The binder covered a patch of a DUF218 domain-containing protein where a helix, with both nonpolar and polar side chains exposed, ran beside loops rich in threonines and charged residues. The binder, an 88-residue minibinder, met this surface with its first two helices. All structures and binding outcomes described here were computed, not measured.

Target sequence: MALPNHLIIRGETDTFIEHIKAGVRCLAQDYGNAVLVFSGGPTRNETTLSEAQSYANIASAHGYFNLISSSQDLVNSSKILIEDRALDSYHNVLFSLTLFYARFHTWPASLTIVSHAFKKFRLIDGHCAAIGFPLKRTAFVGIDPPGMASGENEAAIKGVGQAVDDWIADPHGRREKLAGKRAKRNPWRAWQGVFEEKIGKDDSAKGELVTQGAGEKETLVEDAPRPWE

Starting binder sequence: QKELLESIKFYFRRSVENSSPETLRSNLKELGELLEDVAETVGAPEELKEEVKEFIEKAKDDDDATIEELVEEFEELHEKVEEAAEKQ

A model of the two together, with the target as the first chain:
């Protein structure tokens, strides 16, 4: 049995089905080696359904767009994972990495992020760099909404610049502004430790990833070597 | 089926909030097709299934249907299918 070594993350709060399809397409193109993670926690008061689970449900209902077989649900369950704790784009990446390790007991050799094209700098040069995953082993698949290039999206363009500035000032999202934004999006109190709660209490299960603090204050240690290097 | 209906509603609302009219129309067509599948699975009344089918046709390239009309229609149809699912 060959272990996967390619992690595909689709973790963006997303407004159209094309990003779901792009994630499934990436999986299909490297099916023997890749795993697709839908990432995003339950951010709405009215339901415990997470963003990640909703993406997976839509993909399944579409028959995975005829790109992979739905008749192999057992195989697909090991190829498509639900990361349902993340409350921002940094944690889409970090929690997907630790979910991958928790499931396969190895770190991925390569990483692909599927998102809005306008978020590339934040996700790659910001989050992946801050987490310390080698940028030479990351890829990005970007799709923008059609209106992103027009004046209609002036507020969205301004918001993109502000988000980049926030993460430059606070690369791990530990300061009040970014932590506060996560708190406002966490009505169900999803666990925010680096690993899932039951795993996070067992240092031997963390794959030599060095962290400090506990629970929602747990963070990566800046100068510690990374186990995927 | 209830979780799929929630997922459909989640995407519908996200599309209304964040998508261009062209993207929203395309998403509404795809969401309508999913809603039709749910209606079949839960045994919805034939009239409701026909309404969903007509909605899908309007979401294509129907010049007579506006985005505002499609959004309102989808909300009504989703609620009716949700009610039909609860009776099963």
């Amino acid at each position: 049995m060959a272990l996967p070594n390619h992690l595909i993350i689709r973790g963006e709060t997303d407004t159209f089905i094309e990003h779901i399809k792009a994630g499934v397409r990436c999986l299909a193109q490297d099916y023997g080696n890749a795993v697709l993670v839908f990432s995003g926690g339950p951010t709405r008061n009215e339901t415990t359904l997470s963003e990640a689970q909703s993406y997976a449900n839509i993909a399944s209902a579409h028959g995975y767009f005829n790109l992979i077989s739905s008749s192999q649900d057992l195989v697909n369950s090991s190829k498509i994972l639900i990361e349902d704790r993340a409350l921002d784009s940094y944690h889409n990446v970090l929690f997907s990495l630790t979910l991958f390790y928790a499931r396969f007991h190895t770190w991925p050799a390569s990483l692909t992020i599927v998102s809005h094209a306008f978020k590339k700098f934040r996700l790659i040069d910001g989050h992946c760099a801050a987490i310390g995953f080698p940028l030479k082993r990351t890829a990005f698949v970007g799709i923008d909404p059609p209106g992103m290039a027009s004046g209609e999206n002036e507020a969205a363009i301004k918001g993109v610049g502000q988000a980049v500035d926030d993460w430059i000032a606070d690369p791990h999202g530990r300061r009040e502004k970014l932590a506060g934004k996560r708190a406002k999006r966490n009505p169900w109190r999803a666990w925010q430790g680096v690993f899932e709660e039951k795993i996070g209490k067992d240092d031997s299960a963390k794959g030599e990833l060095v962290t400090q603090g506990a629970g929602e204050k747990e963070t990566l240690v800046e100068d510690a070597p990374r186990p995927w290097e | 089926q209830k979780e799929l209906l929630e997922s459909i509603k989640f995407y519908f609302r996200r599309s209304v909030e964040n998508s261009s009219p062209e993207t929203l129309r395309s998403n509404l067509k795809e969401l309508g097709e999913l809603l039709e599948d749910v209606a079949e699975t839960v045994g919805a009344p034939e009239e409701l299934k026909e309404e969903v089918k007509e909605f899908i046709e309007k979401a294509k390239d129907d010049d007579d249907a506006t985005i505002e009309e499609l959004v309102e229609e989808f909300e009504e149809l989703h609620e009716k299918v949700e009610e039909a699912a609860e009776k099963q």

In the starting model, binder helix 1 lay along the target helix that carries Ser54, Asn57 and Ile58, and reached the loop around target Arg44. Binder helix 2 faced target Thr15, Phe16, Ile17 and His62. Each trial made a substitution in the baseline, meaning the best design so far, and was compared with it.

## Trial 1: S19T

Binder Ser19, in the loop between the first two helices, only grazed target Thr15 and Phe16. With S19T, predicted binding was essentially unchanged. The threonine made no lasting contact with the target, so its extra methyl group probably had nothing to pack against. The starting design remained the baseline.

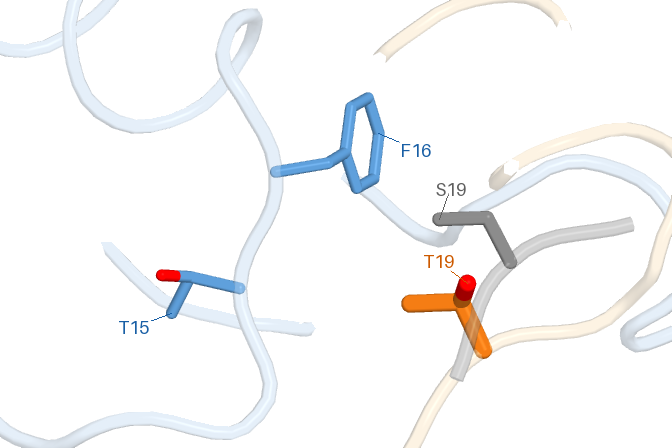
S19T near target Thr15 and Phe16, with the old side chain in gray, the new one in orange and target residues in blue. The close-ups each come from a single predicted structure, whose polar contacts are dashed; a bond that most other predictions lack is treated as absent in the text.

## Trial 2: R14W

Arg14, on binder helix 1, formed a salt bridge with target Glu51 and rested against Thr15, though it also lay near the like charge of target Arg44. R14W was predicted to diminish binding. The tryptophan hydrogen-bonded to the backbone of target Thr13 and packed along the loop from Thr13 to Phe16, while binder Tyr11 lost touch with target Thr15. The new packing apparently did not repay the loss of the salt bridge, and the arginine stayed.

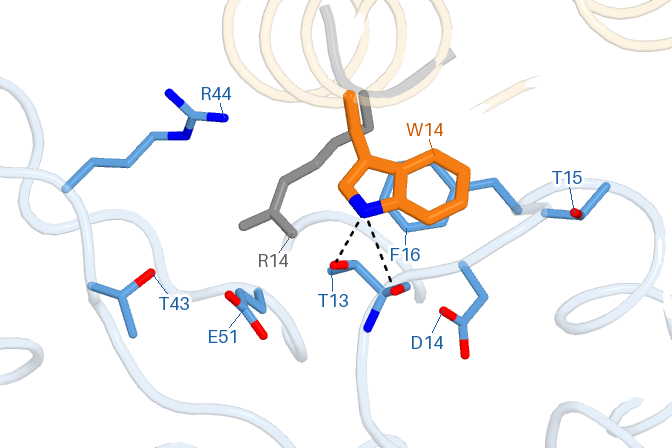
R14W with the target loop from Thr13 to Phe16, along with Arg44 and Glu51.

## Trial 3: L34M

On binder helix 2, Leu34 packed against target Ile58, Ala61 and His62. The L34M variant ranked about level with the baseline. Methionine still reached Ile58 and His62 but no longer Ala61, and binder Tyr11 lost its contact with target Ile20. A flexible nonpolar side chain of similar size seemed to cover the patch about as well. With no gain, leucine was retained.

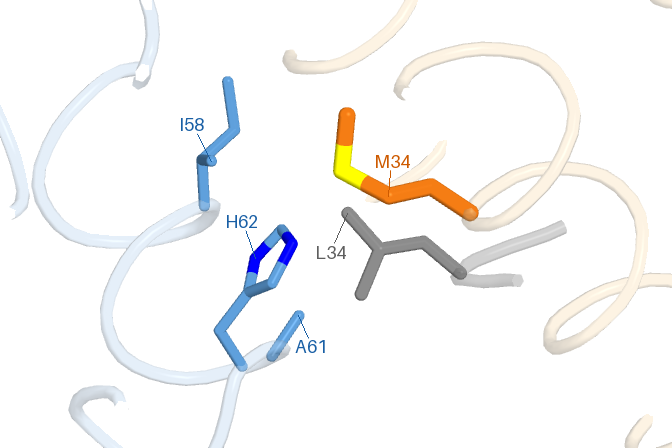
L34M beside target Ile58, Ala61 and His62.

## Trial 4: L31F

Binder Leu31, also on helix 2, had no consistent contact with the target. Computed binding went down sharply with L31F, and the variant could not be placed reliably on the target. Interface contacts do not explain this. One possibility is that the leucine helped pack the binder's own helices, and a rigid, larger ring disturbed their arrangement. The substitution was dropped.

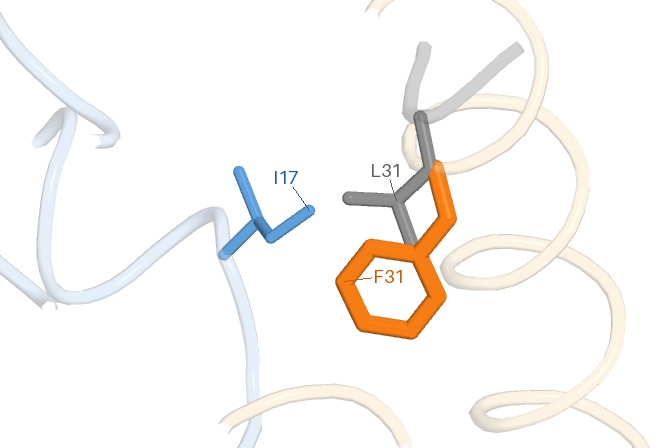
L31F and the nearby target residue Ile17.

## Trial 5: S7V

Ser7, on binder helix 1, sat against target Ser54 and Ile58 and hydrogen-bonded to Asn57. Predicted affinity decreased steeply with S7V, and no trustworthy bound arrangement emerged. Valine lacks the hydroxyl group and branches close to the backbone, so it may have both removed the hydrogen bond and crowded a close approach between the helices. Serine was kept.

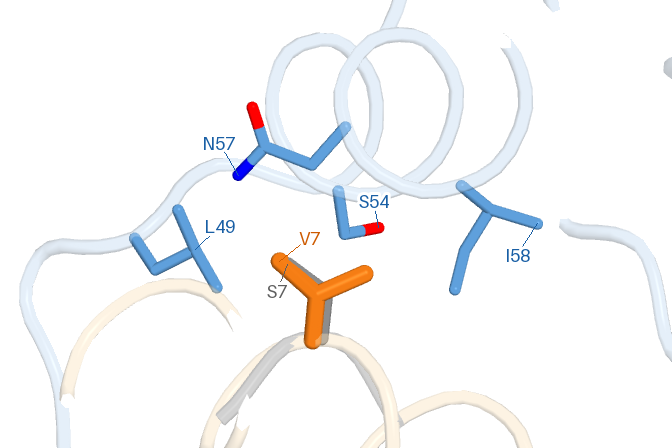
S7V laid onto the baseline's pose, with target Leu49, Ser54, Asn57 and Ile58.

## Trial 6: L34G

L34G removed the binder side chain that lay on target Ile58, Ala61 and His62. This variant ranked far worse, and its position on the target was uncertain. Since methionine had been tolerated here, the site probably needed nonpolar bulk more than the exact shape of leucine. Glycine offers none, and its flexibility can also destabilize a helix. The baseline stood.

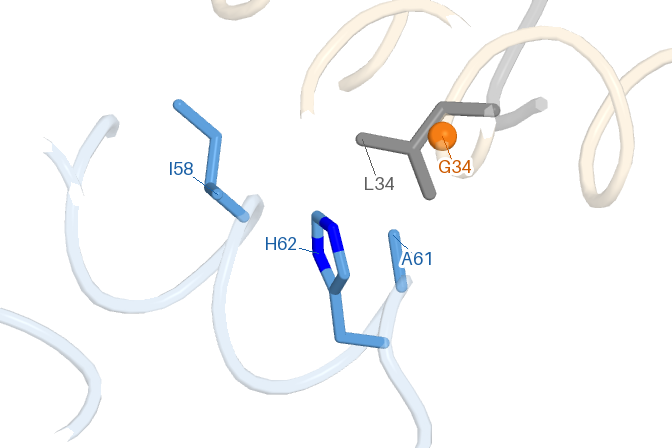
L34G opposite target Ile58, Ala61 and His62.

## Trial 7: S7F

S7F put an aromatic ring in place of binder Ser7, the neighbor of target Ser54 and Ile58 and hydrogen-bond partner of Asn57. Predicted binding was greatly reduced, with no dependable model of the complex. Valine and phenylalanine are both larger than serine, and neither side chain can hydrogen-bond. The two results suggested a need for a small polar residue, without separating size from polarity. Serine again stayed.

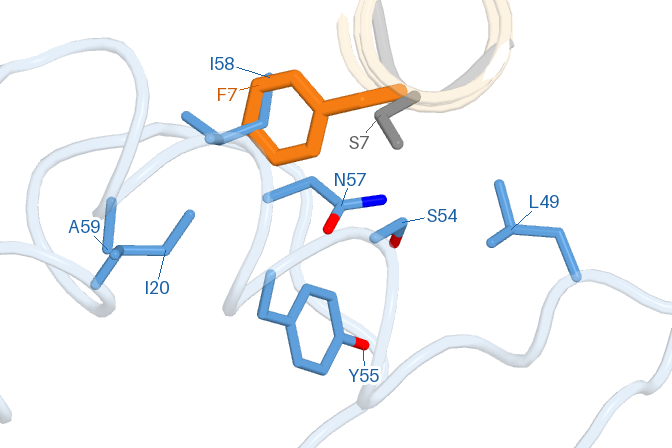
S7F laid onto the baseline's pose, among target residues including Ser54, Tyr55, Asn57 and Ile58.

## Trial 8: T23A

Thr23, early in binder helix 2, packed against target Phe16. T23A was predicted to boost binding. The alanine only brushed target Phe16 and Pro146. Elsewhere, binder Arg14 gained a hydrogen bond to target Thr13 and left Thr15, and binder Phe10 lost contact with target Ser54.

The benefit was therefore probably indirect. A smaller side chain may have let the binder settle differently against the loop, and alanine also suits a helix better than threonine does. T23A was carried forward in the new baseline.

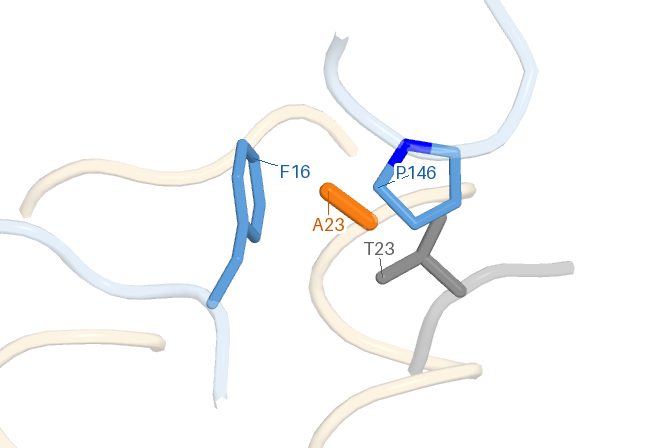
T23A near target Phe16 and Pro146.

## Trial 9: N27F

In this baseline, Asn27 on binder helix 2 hydrogen-bonded to the backbone of target Thr15 and packed against Phe16. With N27F, computed binding fell a long way. The phenylalanine touched Thr15, but the hydrogen bond and the Phe16 contact were gone, as was the bond from binder Arg14 to target Thr13. New packing of binder Leu4 on target Asn57 and binder Ser7 on target Ile58 did not compensate. Exposed loop backbone offers polar groups that an amide can satisfy and a bulky phenyl ring cannot, which may account for the loss. Asparagine was retained.

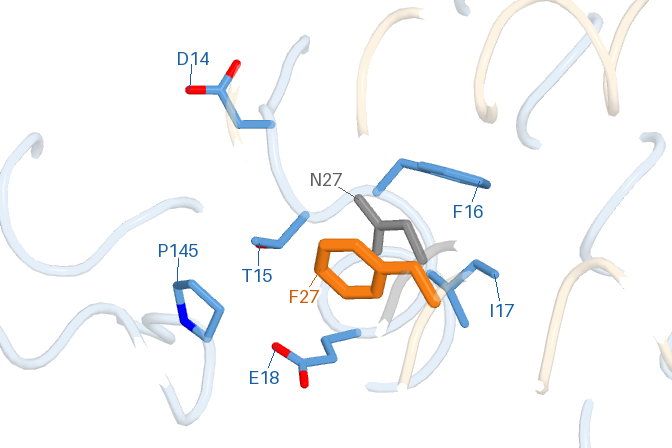
N27F beside the target stretch from Asp14 to Glu18, and Pro145.

## Trial 10: E3R

Glu3, near the start of binder helix 1, lay against target Leu49 and hydrogen-bonded to Asn57. Reversing its charge with E3R was predicted to diminish binding severely, and the variant had no convincing placement on the target. Glutamate accepts hydrogen bonds, whereas the longer arginine side chain donates them, so the link to Asn57 may have been broken. A positive charge is also less favorable at the amino end of a helix. Glutamate stayed.

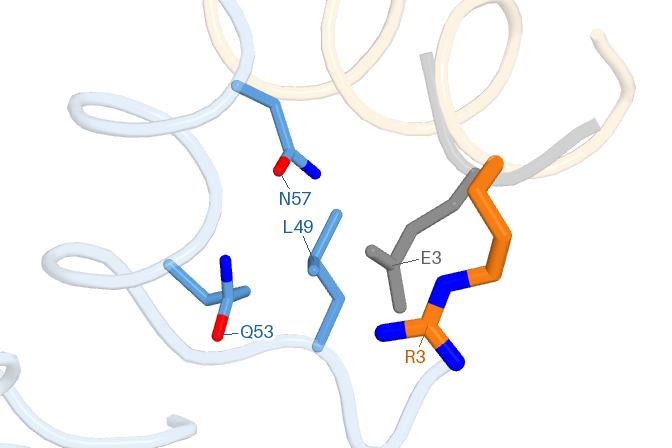
E3R with target Leu49, Gln53 and Asn57.

## Trial 11: Y11L

Tyr11, on binder helix 1, hydrogen-bonded to the backbone of target Thr15, Phe16 and Ile17, and packed against Thr15, Ile17, Tyr55 and Ile58. Predicted affinity increased greatly with Y11L.

The leucine nestled among target Phe16, Ser54, Tyr55 and Ile58, and its neighbors rearranged. Binder Arg14 and Ser15 both came to pack on target Phe16. Arg14 also exchanged its earlier hydrogen bond to target Thr13 for one to that residue's backbone, and was no longer close to the like charge of target Arg44. Binder Asn27 lost its bond to the backbone of target Thr15.

A plausible reading is that tyrosine was too long for this largely nonpolar site, and that leucine left room for Phe16 to pack against helix 1. Hydrogen bonds alone were a poor guide, perhaps because forming them means giving up bonds to water. Y11L joined T23A in the baseline.

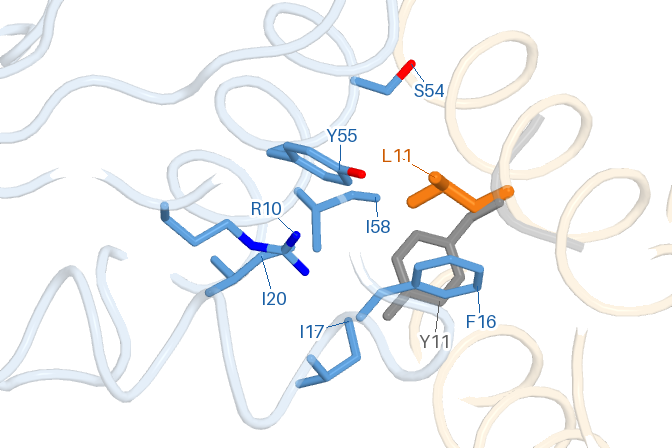
Y11L among target residues including Phe16, Ile17, Ser54, Tyr55 and Ile58.

## Trial 12: E30D

Glu30, on binder helix 2, rested against target Ile17. E30D, which shortened the side chain while keeping its charge, ranked better than the baseline. Aspartate touched the same isoleucine, so the contacts offered no clear explanation. The shorter side chain may simply have fitted more easily or had less freedom to lose on binding. E30D was added to the baseline.

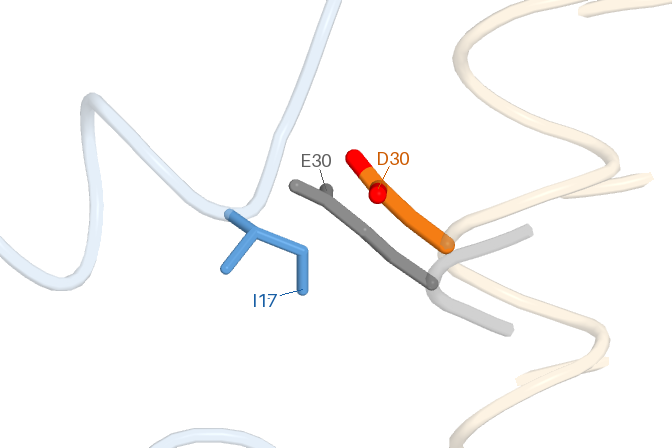
E30D next to target Ile17.

## Trial 13: R13N

Arg13, on binder helix 1, made a salt bridge with target Glu46 while lying against the similarly charged target Arg44. R13N left computed binding about where it was. The asparagine hydrogen-bonded to Glu46 and no longer touched Arg44. Giving up an attraction and a repulsion together may have roughly cancelled out. The baseline kept its arginine.

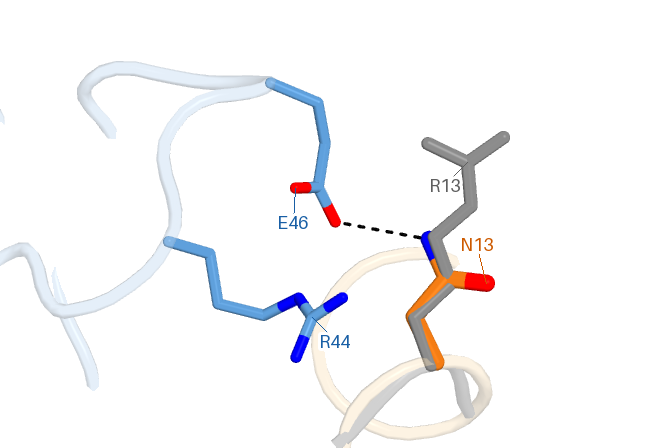
R13N with target Arg44 and Glu46.

## Trial 14: F10L

The ring of Phe10, on binder helix 1, spread across target Arg44, Thr47, Leu49, Ser50 and Glu51. Predicted affinity held steady with F10L. Leucine kept only the contact with Leu49, and binder Arg13 stopped packing on target Arg44. The ring's contacts with the polar residues may have been worth little, with nonpolar packing on Leu49 doing the useful work. The substitution was not adopted.

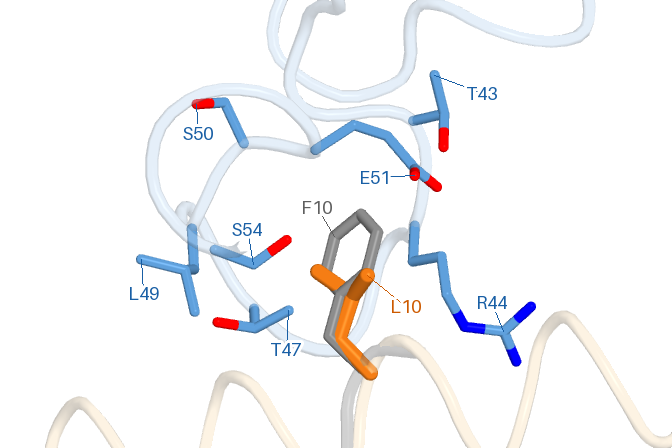
F10L with target residues including Arg44, Thr47, Leu49, Ser50 and Glu51.

## Trial 15: E22A

Binder Glu22, at the beginning of helix 2, touched target Pro146. E22A made no appreciable difference to predicted binding. Alanine reached the same proline, suggesting that this peripheral contact needed neither the charge nor the length of glutamate. The baseline was left as it was.

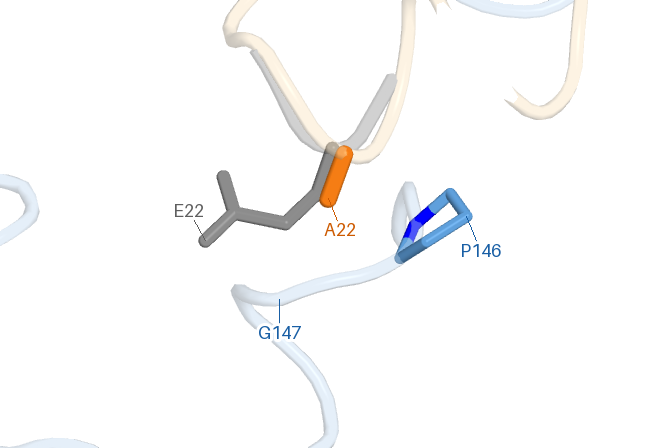
E22A near target Pro146 and Gly147.

## The final design

The best design was the baseline from trial 12, carrying Y11L+T23A+E30D. It ranked far better than the starting design, and its interface was predicted with confidence.

Final binder sequence: QKELLESIKFLFRRSVENSSPEALRSNLKDLGELLEDVAETVGAPEELKEEVKEFIEKAKDDDDATIEELVEEFEELHEKVEEAAEKQ

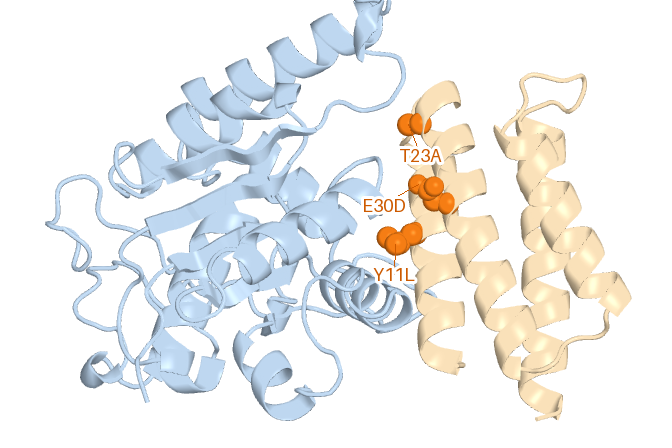
The whole final complex, with the target in pale blue, the binder in pale orange and the side chains that differ from the start as orange spheres.

## What the predictions favored

The predictions favored medium-sized nonpolar side chains against the target's hydrophobic surface. Leucine at binder position 11, packed against target Phe16, Ser54 and Tyr55, gave the largest gain. Position 34 accepted leucine or methionine over target Ile58 and His62, but not glycine.

Polar binder residues appeared to hold the surrounding sites. In the final model, Glu3 and Ser7 hydrogen-bonded to target Asn57, and Asn27 bonded to the backbone of target Asp14. Binder Arg14 paired with target Glu51 and hydrogen-bonded to Tyr55 and the Thr13 backbone. On helix 2, shorter side chains were preferred: alanine at position 23 and aspartate at position 30. Binder positions 10, 13, 19 and 22 tolerated the one alternative tried at each.

The changes to avoid, by these predictions, were larger nonpolar residues at position 7, arginine at position 3, loss of the side chain at position 34, and bulky aromatic rings at positions 14, 27 and 31. Overall, the modelled target favored compact nonpolar packing between Phe16 and its neighboring helix, bordered by polar partners for Asn57, Glu51 and the exposed loop backbone.